User: A proline sits in a loop at one side of this site, near a helix and a phenylalanine. The target is a bacterial DUF4242 domain-containing protein, and the binder is a nanobody.

Target: MPRYVVERDLPDAGKLSSSDLQGISQKSCDVLEQLGPKVQWVESYVTDDKVYCVYISPDETLIRKHAELGEFPVTSIKEVKTIIDPTTAE

Starting nanobody: EVQLLESGGGLVQPGGSLRLSCAASGRSFLVLTMAWFRQAPGKERELVSEIDLGRKTNYADSVKGRFTISRDNSKNTLYLQMNSLKPEDTAVYYCNALAYSGGGRYDYWGQGTLVTVSS

The predicted pose of the binder on its target:
């Protein structure tokens, strides 16, 4: 099943408290429960002003629906074609 | 754009109770911290209480133990339970929300609801 990286512009995201992040995460989980098991949230990387979210999904449509229902901004959605790490050099 | 609508204000006797509500509505917005502020005649607007999306709360010393802030994140609705009301609590109460909207992060304000505590 394809993997996607979603870019979100969230000014001052790096300053969000652990309590705010818990609330955002719970909201994401509640929406994923509504959408069913085909879309899976893997993890998100929170930076100063951007959040990069990783999903496993059959297509981009479910990822956009998650963002609509959860009220999460979307700047871009990119399908991951391959993953590399230090072992790829071997 | 986020719009905030307060309700629940009114006239109440000292020692009485009121429950304020504030509904956030709009398109494509994520609400973070919500708060109640109040402004008595001739005074500056002051923070009463705030609650973040994870439900961590903060209260002004003057209301601790008497007021309880809460929120329903599925409805984007903020509440303030006000118990043991005093004449000093008389003010216009304003709902405030910090939200991501339209690529930015903004404070939004309601129109206010009047609370009068009087014999």
């Amino acid at each position: 099943m394809p993997r996607y990286v979603v870019e979100r512009d969230l000014p001052d995201a790096g300053k969000l408290s652990s309590s705010d992040l818990q609330g955002i995460s719970q909201k994401s989980c509640d929406v994923l429960e509504q959408l069913g098991p085909k879309v899976q949230w893997v993890e998100s990387y929170v930076t100063d002003d951007k959040v990069y979210c990783v999903y496993i999904s059959p297509d981009e449509t479910l990822i956009r629906k998650h963002a609509e229902l959860g009220e999460f901004p979307v700047t871009s959605i990119k399908e991951v074609k391959t993953i590399i790490d230090p072992t790829t050099a071997e | 754009e986020v719009q905030l609508l307060e309700s629940g204000g009114g006239l109440v006797q000292p020692g009485g109770s009121l429950r304020l509500s504030c509904a956030a509505s709009g398109r494509s917005f994520l609400v973070l911290t919500m708060a109640w502020f109040r402004q008595a005649p001739g005074k500056e607007r002051e923070l009463v209480s705030e609650i973040d999306l994870g439900r961590k709360t903060n209260y002004a010393d003057s209301v601790k133990g008497r007021f309880t802030i809460s929120r329903d994140n599925s409805k984007n609705t903020l509440y303030l339970q006000m118990n043991s009301l005093k004449p000093e609590d008389t003010a216009v109460y304003y709902c405030n929300a910090l939200a991501y909207s339209g690529g930015g992060r903004y404070d939004y304000w309601g129109q206010g609801t009047l609370v009068t505590v009087s014999s």

How do they meet?

Reply: The structures and binding effects here are all computed predictions, not measurements. Numbering is sequential along each chain, without an antibody scheme.

In the nanobody's CDR3, Tyr100 rests against target Leu10 and Pro11 and hydrogen-bonds to that proline's backbone. In CDR1, Leu30 meets target Lys27 and Phe72, and Leu32 meets target Leu16. In CDR2, Leu53 lies on the target helix at Gly23 and Ile24. Binder Asp52 and the Gly54 backbone hydrogen-bond to target Ser19, with Asp52 near the like-charged target Asp20. Framework Asn76 hydrogen-bonds to target Glu71.

User: Rate G54L with K56L: helps, hurts, or neutral?

Reply: Hurts badly, in the prediction. Binder Gly54 has a backbone hydrogen bond to target Ser19, which Lys56 grazes, but with both leucines no reliable binding arrangement emerges. Replacing glycine may strain the loop, though neither change is isolated.

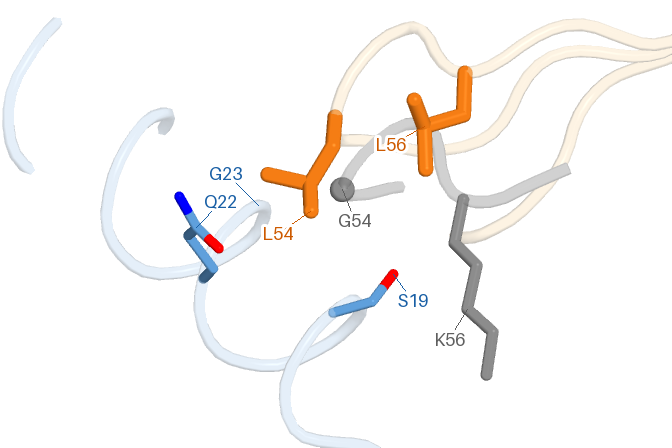
G54L and K56L near target Ser19, Gln22 and Gly23, with old side chains gray, new ones orange and target residues blue. The close-ups each come from a single predicted structure, whose polar contacts are dashed; the text counts only contacts that most of the models share.

User: Is Y100L an upgrade over the best design so far?

Reply: No, it's a large predicted downgrade, with no dependable placement on the target. Leucine has neither the ring that lies on target Leu10 and Pro11 nor a hydroxyl for the Pro11 backbone, so hydrophobicity alone seems insufficient.

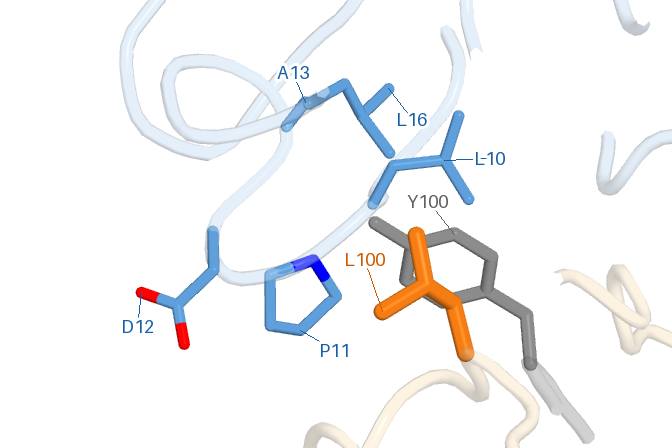
Y100L beside target Leu10, Pro11 and Leu16.

User: Is binding preserved with L30G and D52S?

Reply: No, predicted binding is sharply reduced, and the new contacts are uncertain. Glycine removes the side chain that meets target Lys27 and Phe72, while serine shortens the one bonding to target Ser19. Either could be responsible.

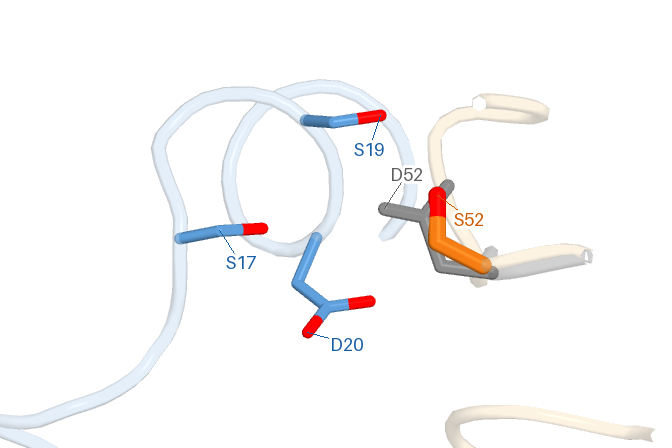
D52S, laid onto the earlier design's pose, near target Ser17, Ser19 and Asp20.

User: How would you rate D52H with Y100W?

Reply: The pair is predicted to hurt greatly. Larger rings replace the binder's hydrogen-bonding partners for target Ser19 and Pro11. They may fit poorly, but the complex is too uncertain to show that.

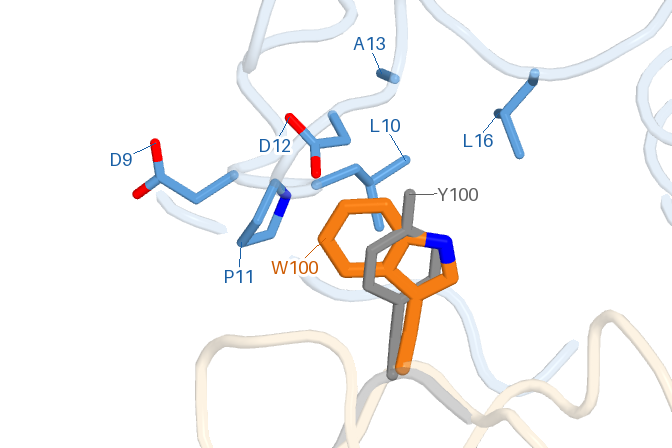
Y100W, overlaid on the earlier design's pose, near target Leu10, Pro11 and Asp12.

User: Is L53I an upgrade?

Reply: Yes, it's a predicted upgrade, and it carries forward. Binder Ile53 keeps leucine's contacts with target Gly23 and Ile24 and adds Asp20. Binder Leu32 also reaches target Ile24, although Gly54 loses its bond to target Ser19. Branching nearer the backbone may fit the helix more closely where its glycine leaves room.

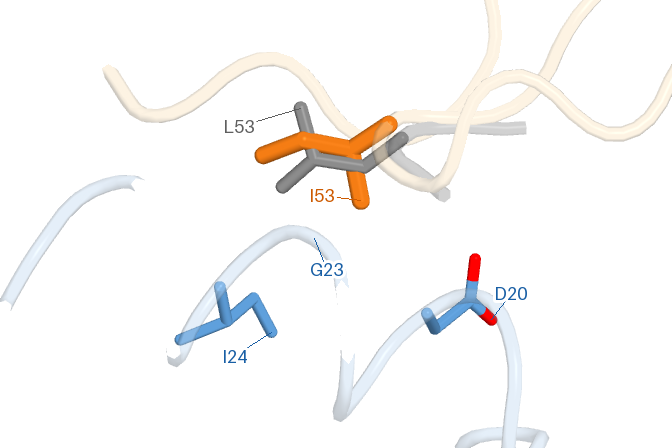
L53I against target Asp20, Gly23 and Ile24.

User: Is binding preserved when L30R and K56H are added?

Reply: No, it's expected to fall steeply. In the best design so far, Leu30 leans on target Phe72 and Lys56 on target Ser19, while this design has no convincing docked position. A charged arginine may suit the phenyl ring poorly, but histidine could share the blame.

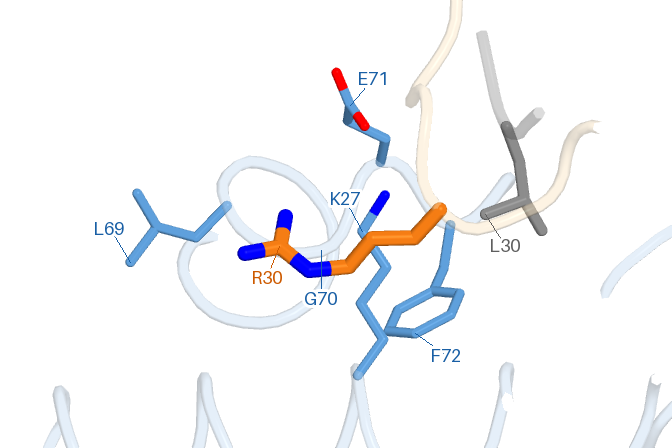
L30R, superimposed on the earlier design's pose, near target Lys27, Glu71 and Phe72.

User: Does L30I with I53L help, hurt, or do neither?

Reply: It hurts predicted binding severely. Binder Ile30 only skims target Phe72 and its surroundings, where leucine sits against the ring, and Leu53 gives up target Asp20. Binder Leu32 and Lys56 also lose their packing on target Ile24 and Ser19, suggesting a generally looser fit.

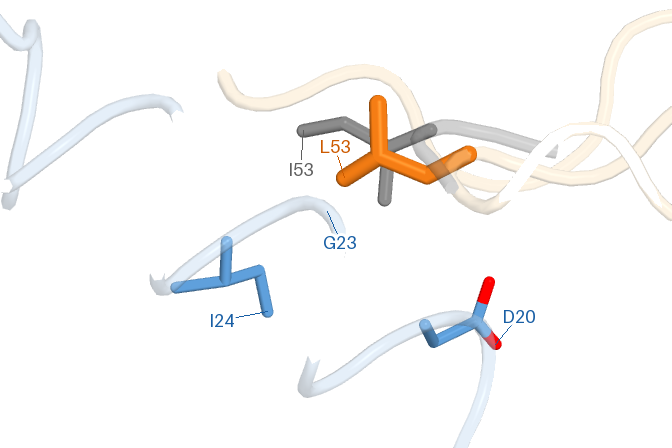
I53L beside target Asp20, Gly23 and Ile24.

User: Is D52E with G104W an upgrade?

Reply: No, it's a major computed downgrade, without a trustworthy complex. Glutamate keeps the charge but may overshoot target Ser19. Tryptophan adds great bulk where binder Gly104 just brushes target Pro11. Their effects can't be separated.

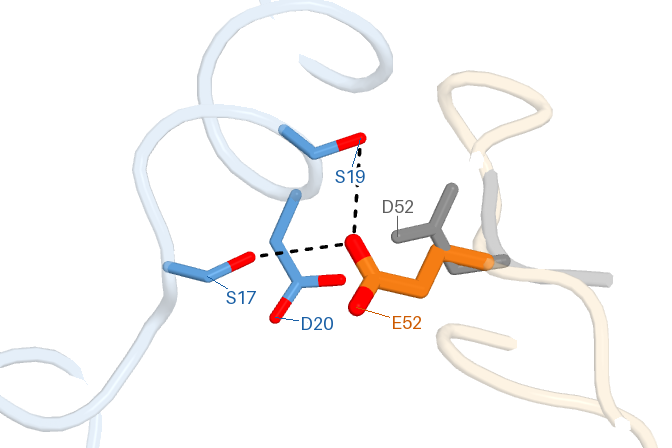
D52E near target Ser17, Ser19 and Asp20.

User: Is binding preserved with F29N and V31I?

Reply: Preserved and improved, by prediction, so both join Ile53 in the best design so far. Binder residue 29 grazes target Glu71 before and after, and residue 31 has no consistent target contact in either form. The contacts don't explain the gain or say which change supplies it.

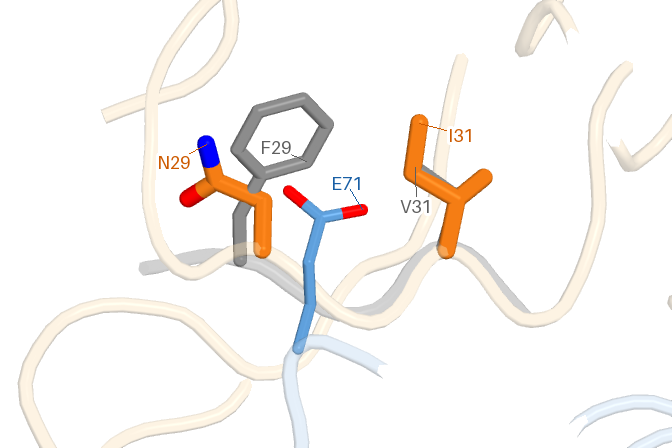
F29N and V31I with target Glu71.

User: Rate D52L on that background.

Reply: It hurts heavily in the prediction, leaving no settled binding mode. Leucine removes the like charge near target Asp20, but its side chain cannot hydrogen-bond to target Ser19. That bond may be worth more than any relief from repulsion.

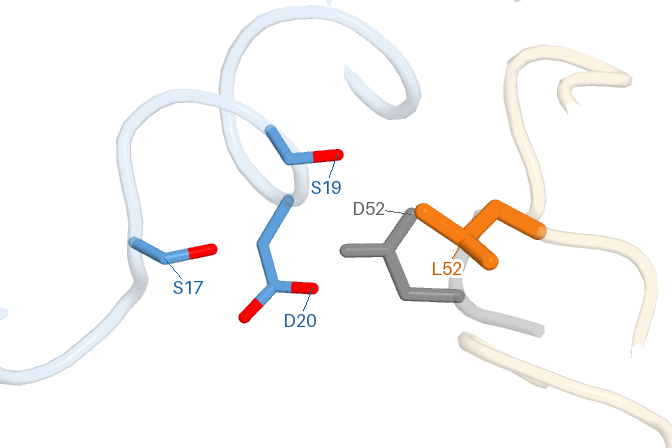
D52L beside target Ser17, Ser19 and Asp20.

User: Is L30F with I53L an upgrade?

Reply: No, it's modelled as a large downgrade. Binder Phe30 keeps target Phe72 and adds Leu10 and Ile24, while binder Leu53 loses target Asp20. Touching more of the target does not ensure a better fit.

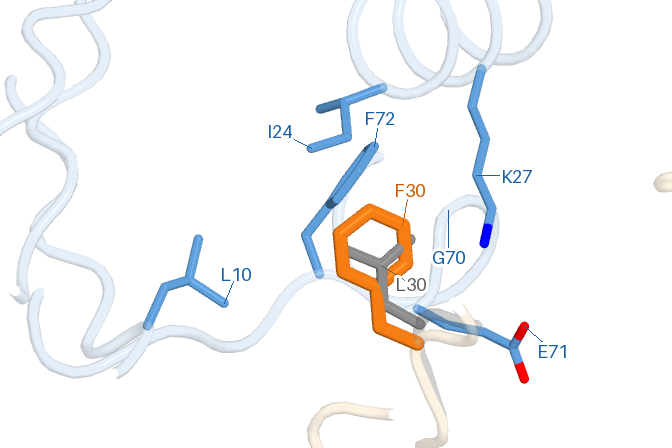
L30F among target Leu10, Ile24 and Phe72.

User: Does Y100H preserve binding?

Reply: No, predicted binding is greatly reduced, and the nanobody's placement becomes unclear. Histidine is aromatic and can donate a hydrogen bond, but it may be too short to cover target Leu10 and reach the Pro11 backbone as tyrosine does.

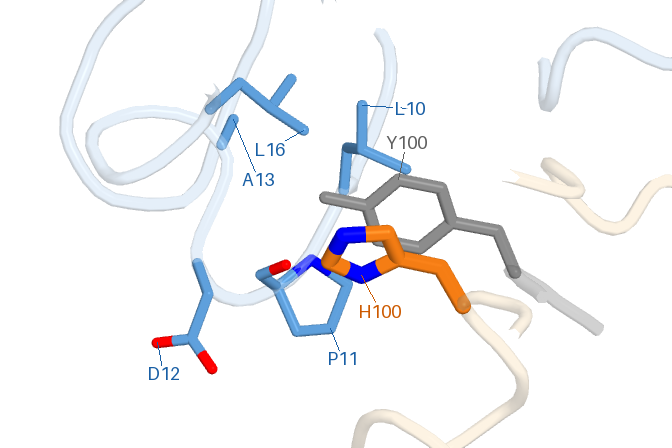
Y100H near target Leu10, Pro11 and Leu16.

User: R27L with Y100F: helps, hurts, or neutral?

Reply: Hurts, as predicted binding goes. Binder Phe100 stays against target Leu10 and Pro11 but loses the hydrogen bond, and Leu27 drops arginine's faint contact with target Glu71. Binder Arg105 gains bonds to the target's Pro11 and Asp12 backbone, and Leu30 gains target Ile24, apparently without compensating. The missing hydroxyl is a plausible cause, though not an isolated one.

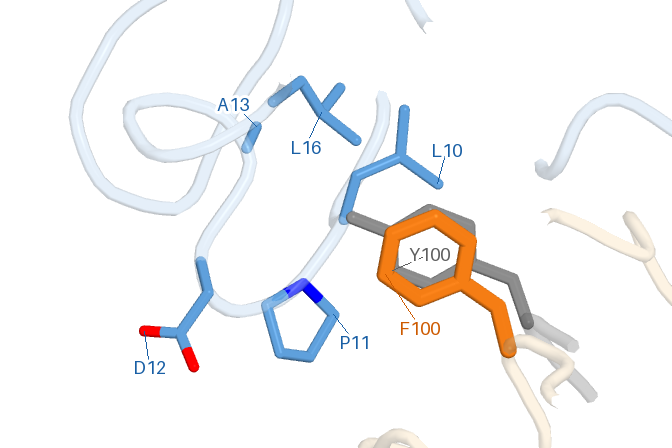
Y100F beside target Leu10, Pro11 and Asp12.

User: Is N29W with I53V an upgrade?

Reply: No, it's a steep predicted downgrade. Binder Trp29 now lies on target Phe72 and Pro73, while Leu30 shifts from target Phe72 to Ile24. The smaller Val53 keeps target Asp20 and Gly23 but loses Ile24. Tryptophan may displace its neighbor, valine may be too short, or both.

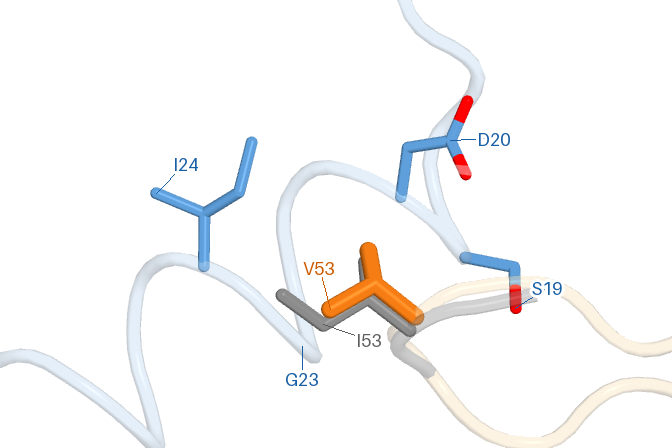
I53V against target Asp20, Gly23 and Ile24.

User: Is binding preserved in the N29H design?

Reply: Yes, essentially preserved in the prediction, and Asn29 stays. Histidine grazes target Glu71 just as asparagine does, and binder Leu30 adds target Ile24 without evident benefit. This edge position seems to accept either polar side chain.

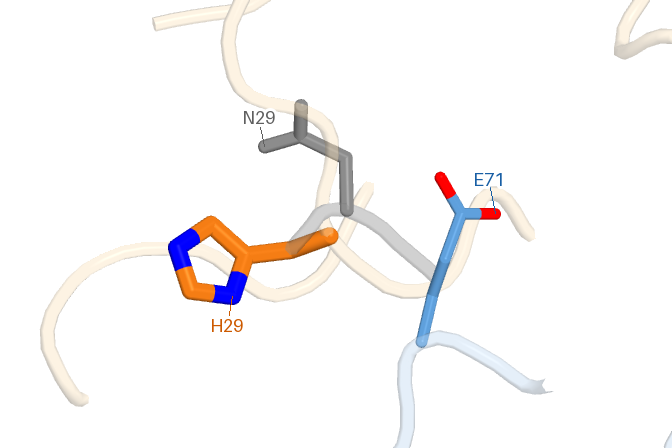
N29H near target Glu71.

User: Rate Y100F with R105H.

Reply: Together they hurt computed binding greatly. Binder Phe100 meets target Leu10 and Leu16, losing both packing and bonding with Pro11. Binder His105 bonds to that proline's backbone and rests on target Asp12, both of which arginine only brushes, and Leu30 gains target Ile24. A bond from another position apparently doesn't replace tyrosine's.

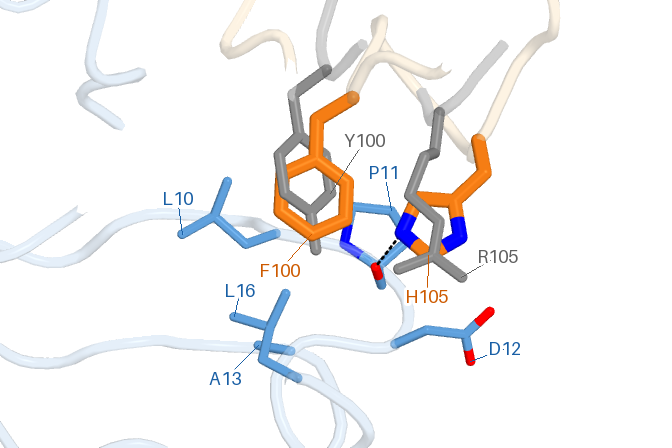
Y100F and R105H around target Leu10, Pro11, Asp12 and Leu16.

User: Is L32I with D52H an upgrade?

Reply: No, a large downgrade is predicted. Binder His52 bonds to target Asp20 instead of Ser19, Ile32 trades target Leu16 for Asp20 while keeping Ile24, and Lys56 loses its packing on target Ser19. Removing the charge conflict looks attractive, but the lost contacts may matter more.

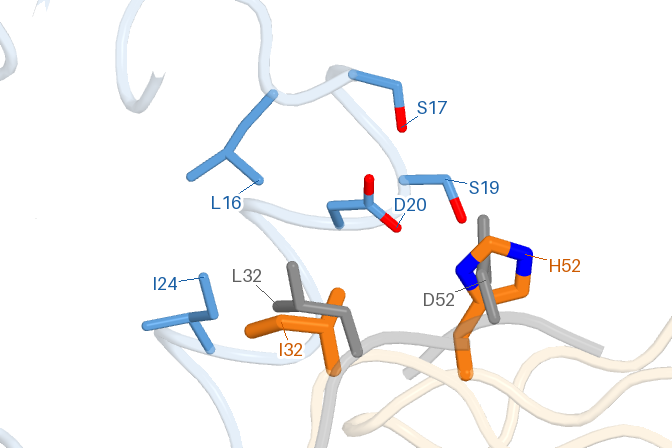
L32I and D52H near target Leu16, Ser19, Asp20 and Ile24.

User: Is binding preserved with I53L alone?

Reply: No, it's predicted to be reduced. Binder Leu53 keeps target Gly23 and Ile24 but loses Asp20, and the return of Gly54's bond to target Ser19 doesn't make up for it. The drop is smaller than with L30F included, suggesting that phenylalanine carries its own cost.

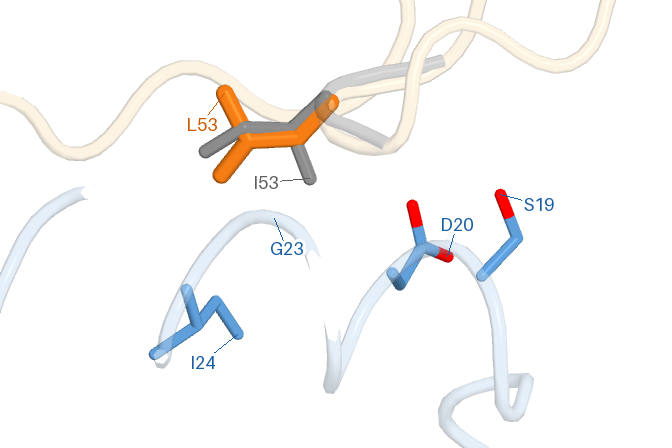
I53L beside target Ser19, Asp20, Gly23 and Ile24.

User: Which design is best overall?

Reply: The one carrying F29N, V31I and L53I. It is predicted to bind far better than the start, with moderate confidence in the modelled interface.

Final nanobody: EVQLLESGGGLVQPGGSLRLSCAASGRSNLILTMAWFRQAPGKERELVSEIDIGRKTNYADSVKGRFTISRDNSKNTLYLQMNSLKPEDTAVYYCNALAYSGGGRYDYWGQGTLVTVSS

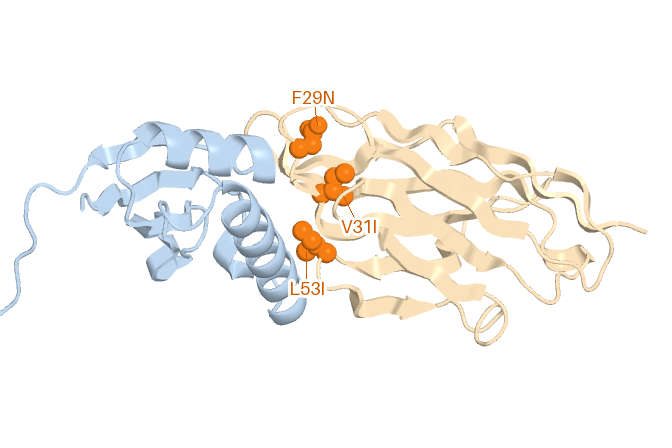
The final complex, with the target pale blue, the binder pale orange and the side chains from F29N, V31I and L53I as orange spheres.

User: What does this target want from a binder?

Reply: The predictions favor tyrosine at binder position 100, offering a ring to target Leu10 and Pro11 and a hydroxyl to the backbone. They favor isoleucine at 53, spanning target Asp20, Gly23 and Ile24, and a short, hydrogen-bonding aspartate at 52 for target Ser19, despite the nearby negative charge.

On weaker evidence from paired changes, they favor keeping binder Leu30 on target Phe72, Leu32 on target Leu16 and Ile24, and Gly54 and Lys56 near target Ser19. Binder Asn29 and Ile31 help as a pair with little direct contact. Binder Asn76 bonds to target Glu71, but its importance is untested.

The predictions disfavor replacing Tyr100 or Asp52, even with close relatives, and giving up established contacts to gain new ones.